Nanobody variants against RNA polymerase subunit Rpo6

The starting design is a 125-residue nanobody (VHH), modelled with all three CDRs against DNA-directed RNA polymerase subunit Rpo6 from Thermoprotei. Residues are numbered sequentially along each chain, not by an antibody scheme. All structures and binding effects here are computed, not measured.

Target sequence: MAPIYKLRSKKLTRYEYARAVAARALQLALGAPPLIDIEELGLRDPVEIAREEVRRGVVPIIIRRRYASGEEELIPLSEAIIEQN

Starting design: QVQLQESGGGLVQPGGSLRLSCAASGFSIRTYLMGWFRQAPGKEREFVAASNLFRGTTNYADSVKGRFTISTDNAKNTVYLQMNSLNSGDTAVYYCAASYRLNVPPSLLEYYNYWGQGTQVTVSS

This is the structural model for those sequences.
């Protein structure tokens, strides 16, 4: 069996993005320190901070993507492409 | 609106020096990955140098290490590329680029969201 490196999109779906933001926002609401310079960026709201952290690829979250074939892909958020916001 | 404007290119003799500037507006260079790339005629755009002020790191292509230095002036929101010991292989259009991604490989073009118009550097005897 040869491994197949395919042209798999690193672009997050809107669902994957929303889940990452929600997970991180909860961590922030529970007291996790921000991973970006919120003072420089002018951010206070945990959801807004999480959105920016996810967009910037600094959140240590891995997206587990399952395909209809049964194959799974693990996409570190730092490598994901986020075209929205 | 994000804008990057390069300047400082020109004609220089082998062994000479130039300093390129990249003035940024619409964002703080402190919160972005800032990079320099170059493209010689008939060749693909290639990585030169990058600065990530948030992470405190700099990176250089092997072909320019020891000769080029990336630096910043946060008050002017400007990134510089000091180019020393220039040779004919350094002739290219130099582009400033910015990425909002802070944890990506700095040499990969695909992660840079914003690009300047470029400034020509020509090294000739």
């Amino acid at each position: 069996m040869a491994p197949i490196y395919k042209l798999r999109s690193k672009k997050l779906t809107r669902y994957e993005y929303a889940r990452a933001v929600a997970a991180r926002a909860l961590q922030l609401a529970l007291g996790a320190p921000p991973l970006i310079d919120i003072e420089e960026l002018g951010l206070r709201d945990p959801v807004e901070i999480a959105r920016e952290e996810v967009r910037r690829g600094v959140v240590p979250i891995i997206i587990r993507r399952r395909y209809a074939s049964g194959e799974e892909e693990l996409i570190p958020l730092s490598e994901a492409i986020i075209e929205q916001n | 609106q994000v804008q990057l404007q390069e300047s400082g290119g020109g004609l220089v003799q082998p062994g000479g020096s130039l300093r390129l500037s990249c003035a940024a507006s619409g964002f703080s260079i402190r919160t972005y990955l800032m990079g320099w790339f170059r493209q010689a005629p008939g060749k693909e755009r290639e990585f030169v140098a990058a600065s990530n002020l948030f992470r405190g790191t700099t990176n250089y292509a092997d072909s320019v290490k020891g000769r080029f230095t990336i630096s910043t002036d946060n008050a002017k929101n400007t990134v510089y590329l000091q180019m020393n010991s220039l040779n004919s292989g350094d002739t290219a259009v130099y582009y400033c680029a910015a990425s909002y991604r802070l944890n990506v490989p700095p040499s990969l073009l695909e992660y840079y969201n914003y690009w300047g118009q470029g400034t020509q550097v020509t090294v000739s005897s």

In CDR1, Ser28 hydrogen-bonds to target Glu40, and Arg30 forms salt bridges with target Asp37 and Glu40. Thr31 rests against target Glu40 and Leu41 and makes a backbone hydrogen bond to target Arg56. Phe54 in CDR2 covers target Leu35, Ile36 and Asp37. In CDR3, Tyr100 through Asn103 lie across target Arg55, Arg56 and Val58 and reach the loop around target Ala80. Each variant is compared with the parent sequence, the best design up to that point.

1. R101N changes CDR3 Arg101, which lies against target Arg56 and hydrogen-bonds to the backbone of target Ser78 and Ala80. Introduced into this binder, the mutation is a predicted setback for binding, and it is dropped. The variant cannot be placed reliably on the target. Asparagine can donate hydrogen bonds, but it may be too short to reach that backbone.

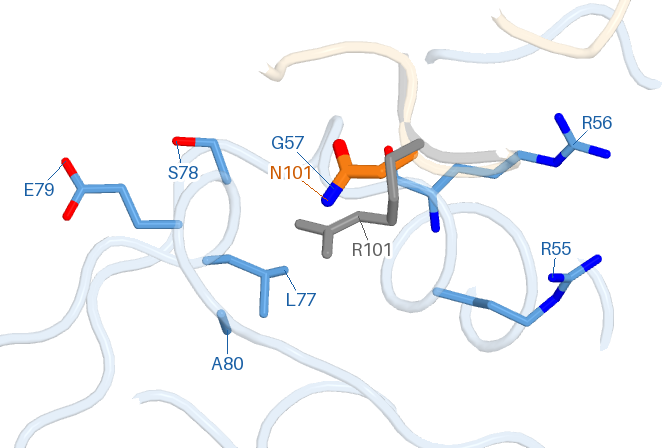
R101N near target Arg56, Ser78 and Ala80, with the old side chain in gray, the new one in orange and target residues in blue. Dashes in these pictures mark polar contacts in a single prediction; the text counts only contacts that most of the models share.

2. V104A+Y111A trims two CDR3 side chains: Val104 grazes target Ser78, and Tyr111 has no stable contact. Our calculations indicate that the pair is roughly neutral toward complex formation, so the parent sequence stays. Neither alanine engages the target, and in this pose there seems to be little to lose.

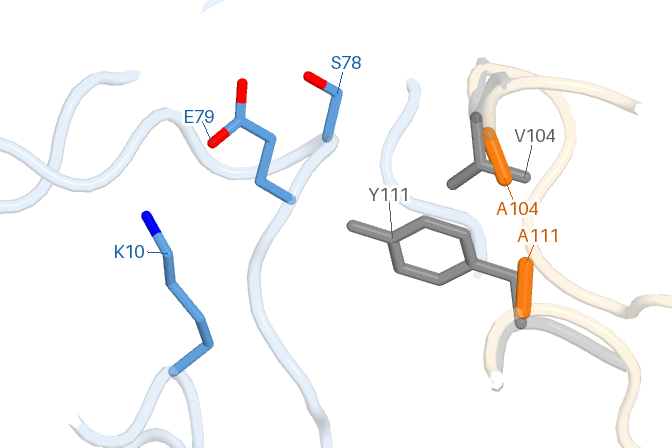
V104A+Y111A with target Lys10, Ser78 and Glu79.

3. R101K replaces the arginine that touches target Arg56 and bonds to the backbone of target Ser78 and Ala80. The modelled interface is plausibly as stable as before, and the mutation is not kept. Lys101 still leans on target Arg56 and bonds to the backbone of target Arg55 and Ala80, while binder Arg30 loses its salt bridge to target Asp37. One long, positive hydrogen-bond donor can apparently stand in for another.

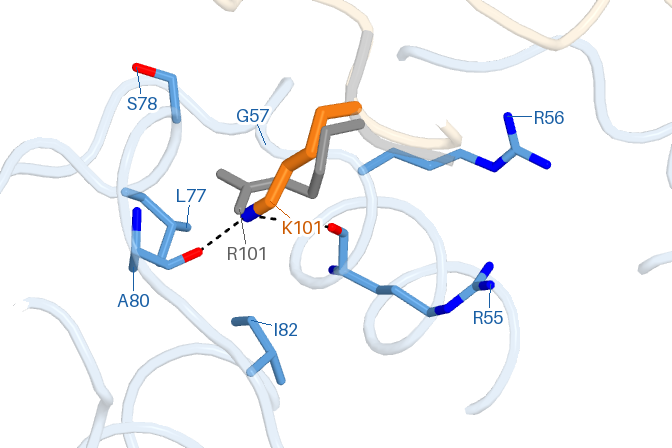
R101K with target Arg55, Arg56, Ser78 and Ala80.

4. S28P+Y100S alters CDR1 Ser28, which hydrogen-bonds to target Glu40, and CDR3 Tyr100, which lies along target Arg55 and bonds to the backbone of target Ile82. The pair is predicted to render the binder less potent at binding and is dropped. No dependable pose emerges. Proline lacks the hydroxyl and stiffens the loop, while serine lacks the ring's surface and reach, so either could be responsible.

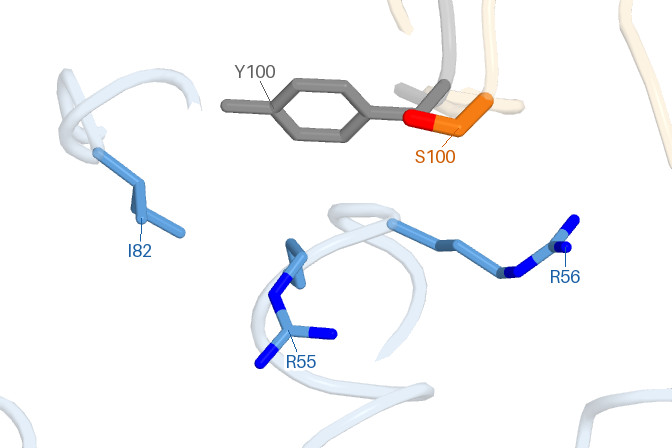
The Y100S mutation with target Arg55, Arg56 and Ile82.

5. Y32H changes CDR1 Tyr32, which only brushes target Arg55 and Arg56. In this binder it is computed to be a neutral change for binding and is not kept. His32 still brushes target Arg56. Such light contact probably does little to distinguish the two rings.

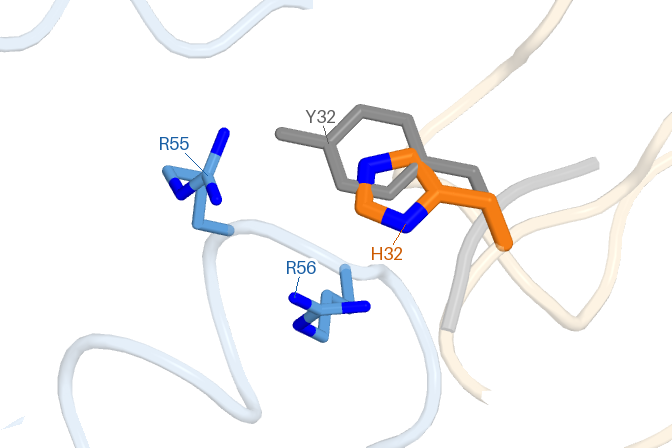
Y32H with target Arg55 and Arg56.

6. R101Q puts an amide in place of the arginine that meets target Arg56 and the backbone of target Ser78 and Ala80. Our calculations indicate that it favors complex formation, and the variant becomes the parent sequence. Gln101 rests against target Arg56 and Ile82 and bonds to the backbone of target Ala80 and Ile82. Binder Tyr100 now nestles against target Ile82, and binder Glu110 gains a salt bridge to target Lys10 and contact with target Ile81. Binder Arg30 loses its bridge to target Asp37, and binder Phe54 leaves target Ile36. Glutamine probably has the reach that asparagine lacks, without placing a positive charge beside the target's arginines.

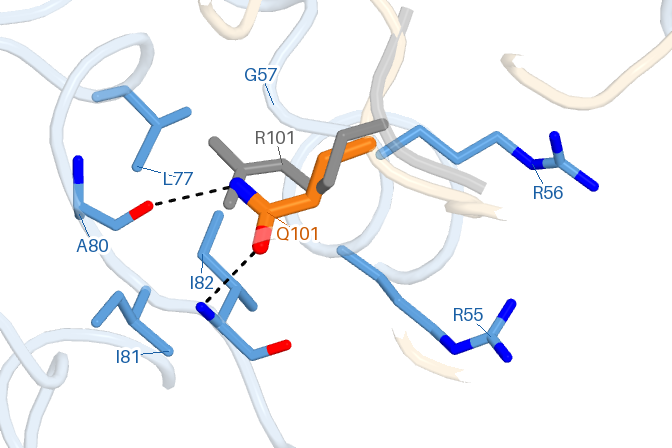
R101Q with target Arg56, Ala80, Ile81 and Ile82.

7. Y111H changes CDR3 Tyr111, which in the current parent sequence hydrogen-bonds to target Lys10 and the backbone of target Glu79, and lies against target Glu79 and Ile81. The modelled interface is plausibly much less stable, so Tyr111 stays. His111 merely skims target Ile81. Binder Tyr100 loses its packing against target Ile82, Gln101 its bond to that residue, and Glu110 its salt bridge. New contacts from binder Phe54 to target Leu35 and binder Asn103 to target Ser78 evidently do not compensate. Alanine was tolerated here in variant 2, which suggests that the long phenol side chain matters only once it engages the target.

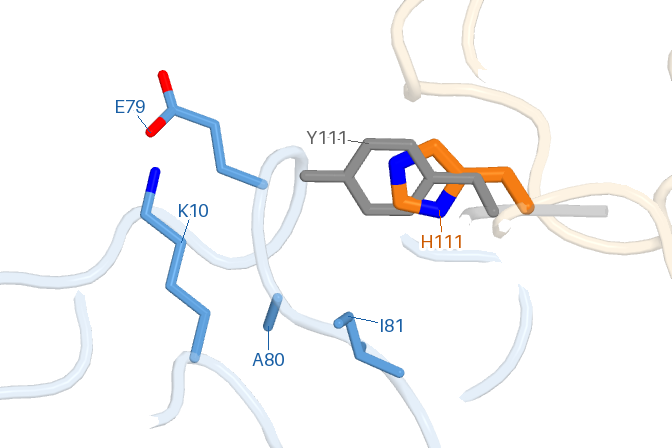
Y111H with target Lys10, Glu79 and Ile81.

8. Y100H changes Tyr100, which sits against target Arg55 and Ile82 and bonds to the latter's backbone. The mutation is predicted to render the binder more potent at binding and joins R101Q in the parent sequence. His100 bonds to the backbone of target Arg55 and Ile82, stays against Arg55, and both touches and hydrogen-bonds to target Gln84. Binder Tyr32 and Tyr114 also reach target Gln84, while binder Thr31 and Gln101 lose their packing against target Glu40 and Arg56, respectively. The compact ring, with a nitrogen on each side, seems well suited to bridging two stretches of backbone.

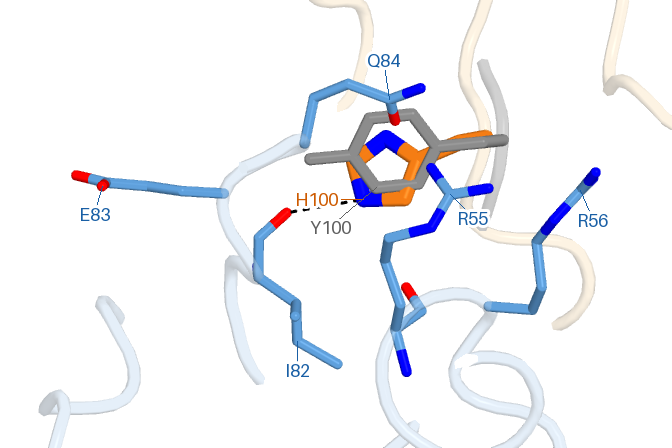
Y100H with target Arg55, Ile82 and Gln84.

9. T31A shortens CDR1 Thr31, whose remaining contact is a backbone hydrogen bond to target Arg56. Introduced here, it is an expected setback for binding and is dropped. Ala31 keeps the same bond, so the contacts do not explain the result.

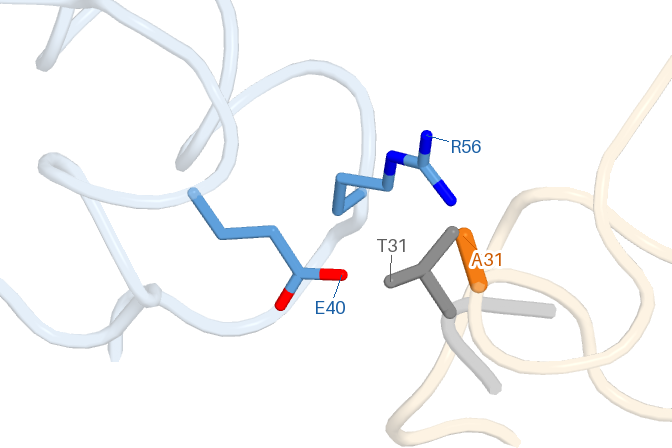
T31A with target Glu40 and Arg56.

10. H100Q replaces the histidine that links the backbone of target Arg55 and Ile82 and contacts target Gln84. Our calculations indicate that it strongly disfavors complex formation, and His100 stays. The variant has no trustworthy placement. Glutamine offers similar hydrogen-bonding groups, so this position probably also needs the flat, rigid shape that histidine and tyrosine share.

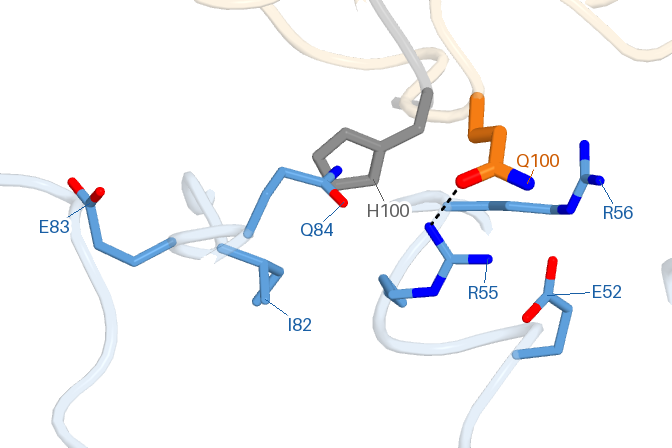
H100Q with target Arg55, Arg56, Ile82 and Gln84.

11. T58I changes CDR2 Thr58, which makes no lasting contact with the target. The modelled interface is plausibly as stable as before, and the mutation is not kept. Ile58 is also out of contact, so its extra nonpolar surface presumably has nothing to meet.

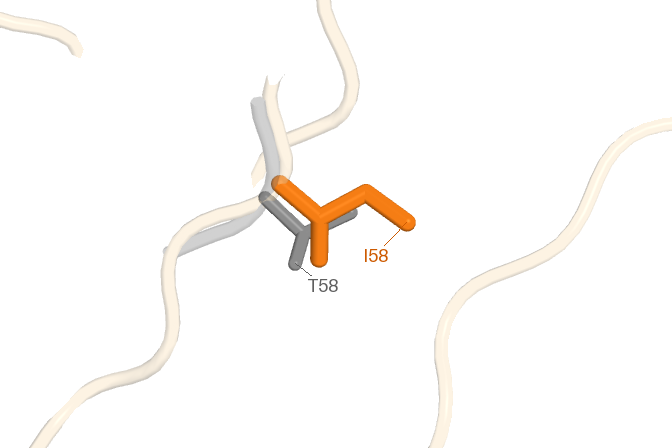
T58I, with no target residue close enough to be drawn.

12. T31D+Q101I changes Thr31, with its backbone bond to target Arg56, and Gln101, which touches target Ile82 and bonds to the backbone of target Ala80 and Ile82. The pair is predicted to make the binder far less potent at binding and is dropped. Its pose is uncertain. Isoleucine has no side-chain hydrogen-bonding group, and aspartate brings a negative charge near target Glu40, but the two effects cannot be separated.

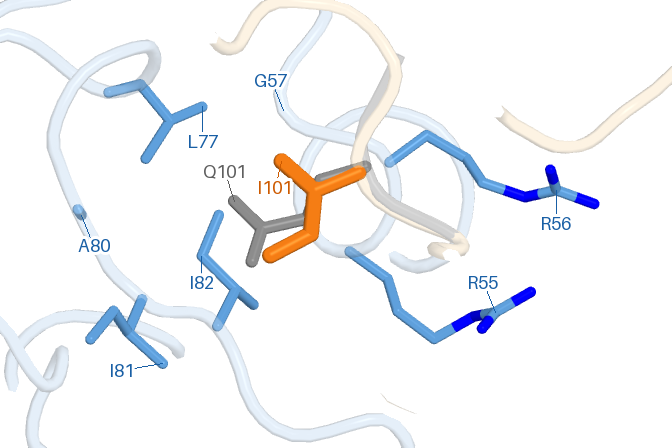
The Q101I mutation, with the variant laid onto the earlier design's pose, near target Arg56, Ala80 and Ile82.

13. P106S changes CDR3 Pro106, which has no persistent target contact. In this binder it is a predicted neutral change for binding and is not kept. Ser106 also stays clear of the target, although binder Glu110 loses contact with target Ile81. The loop does not appear to depend on this proline's rigidity.

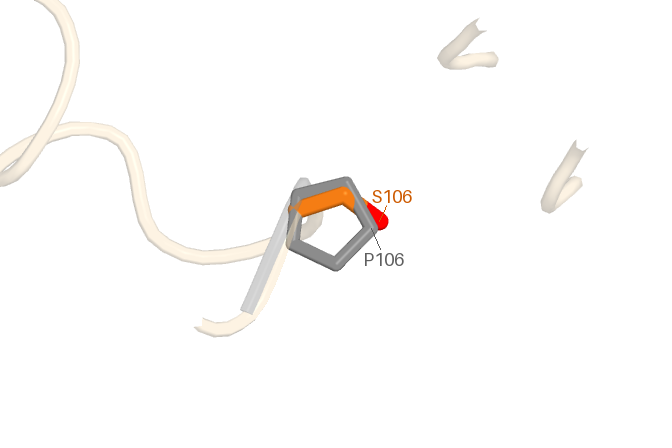
P106S, with no target residue near enough to show.

14. Q101L+Y111R changes Gln101, bonded to the backbone of target Ala80 and Ile82, and Tyr111, which bonds to the backbone of target Glu79 and rests on target Glu79 and Ile81. Our calculations indicate that the pair strongly disfavors complex formation, and it is dropped. No convincing pose is found. Leucine cannot replace the amide's hydrogen bonds, and arginine trades the ring for a positive charge near target Lys10. Either could account for the loss.

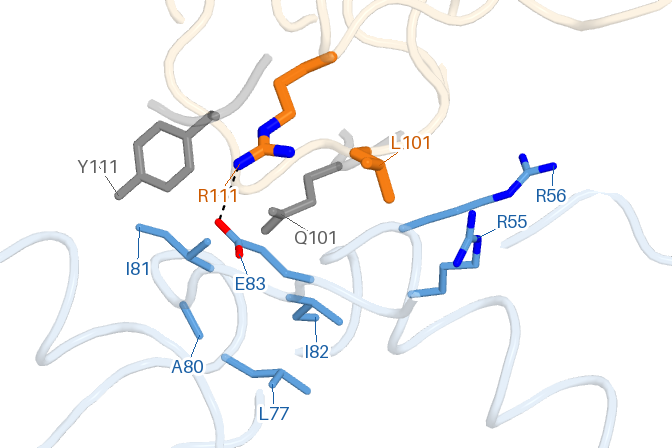
Q101L+Y111R with target Arg56, Ala80, Ile81 and Ile82.

15. P105D+N113Q changes two CDR3 residues that make only glancing contact, Pro105 with target Ser78 and Asn113 with target Gln84. The modelled interface is plausibly more stable, and both mutations enter the parent sequence. Asp105 has no stable contact, and Gln113 just grazes target Ile82. Binder His100 gains a further hydrogen bond to target Arg55, while it and binder Tyr32 let go of target Gln84. The benefit may be indirect, through the way CDR3 settles, and neither mutation can be credited alone.

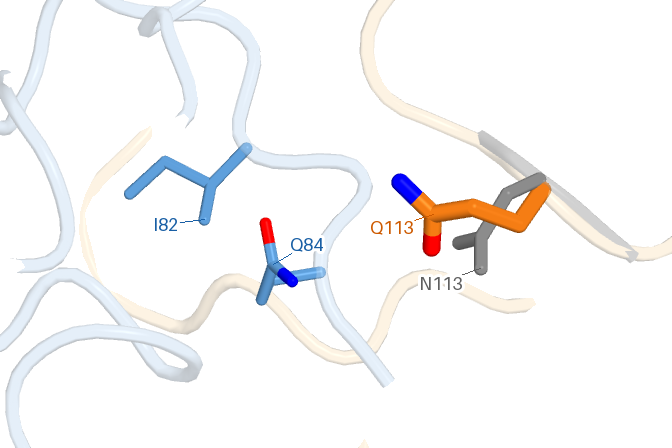
The N113Q mutation with target Ile82 and Gln84.

16. Y32F+Y111N changes Tyr32, now resting against target Arg56, and Tyr111, which hydrogen-bonds to target Lys10 and the Glu79 backbone and covers target Glu79 and Ile81. The pair is expected to render the binder much less potent at binding and is dropped. The complex cannot be modelled with confidence. Shortening Tyr111 is a likely cause, given variant 7, but losing the Tyr32 hydroxyl may contribute.

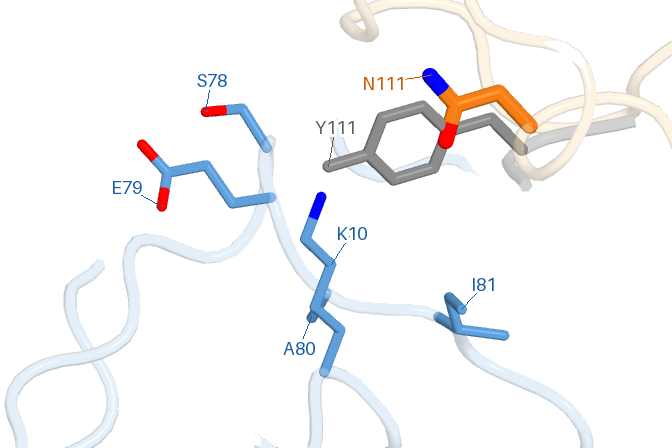
The Y111N mutation with target Lys10, Glu79 and Ile81.

17. L102N changes CDR3 Leu102, which makes a backbone-to-backbone hydrogen bond with target Arg56 and fits against target Arg56 and Val58. Introduced into this binder, it is a large predicted setback for binding, so Leu102 stays. Asn102 keeps the backbone bond and adds another to target Arg56, but the leucine's packing disappears, as does that of binder Tyr32 against target Arg56. The extra polar bond apparently cannot make up for the lost nonpolar contact.

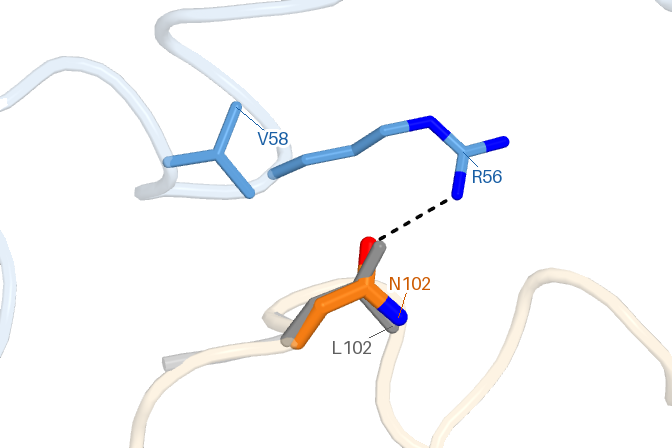
L102N with target Arg56 and Val58.

The best design overall is variant 15, which carries Y100H+R101Q+P105D+N113Q. It is predicted to bind far better than the starting design, and its interface is modelled with confidence.

Final design: QVQLQESGGGLVQPGGSLRLSCAASGFSIRTYLMGWFRQAPGKEREFVAASNLFRGTTNYADSVKGRFTISTDNAKNTVYLQMNSLNSGDTAVYYCAASHQLNVDPSLLEYYQYWGQGTQVTVSS

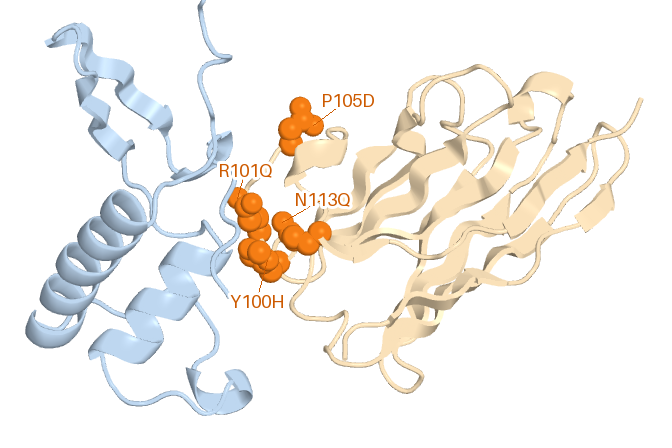
The whole final complex, with the target in pale blue, the binder in pale orange and the side chains that differ from the start as orange spheres.

The predictions favor a binder whose CDR3 ties the helix carrying target Arg55 and Arg56 to the backbone around target Ala80 and Ile82. Binder position 100 does best with a compact, hydrogen-bonding ring, histidine. Position 101 favors a neutral donor with enough reach, glutamine, and position 102 a nonpolar side chain such as leucine against target Arg56 and Val58. With Gln101 present, binder Tyr111 and Glu110 engage target Lys10 and Ile81, and Tyr111 also holds target Glu79.

Around this core, binder Arg30 pairs with target Glu40, Thr31 and Tyr32 meet target Arg56, and Phe54 covers target Ile36 and Val58. Asp105 and Gln113 are supported only as a pair, and the substitutions tried at binder positions 58 and 106 make little difference. The predictions argue against alanine at binder position 31, glutamine at 100, asparagine at 101 or 102, and shortening an engaged Tyr111. Aliphatic residues at 101 also look unfavorable, though they appear only alongside other mutations.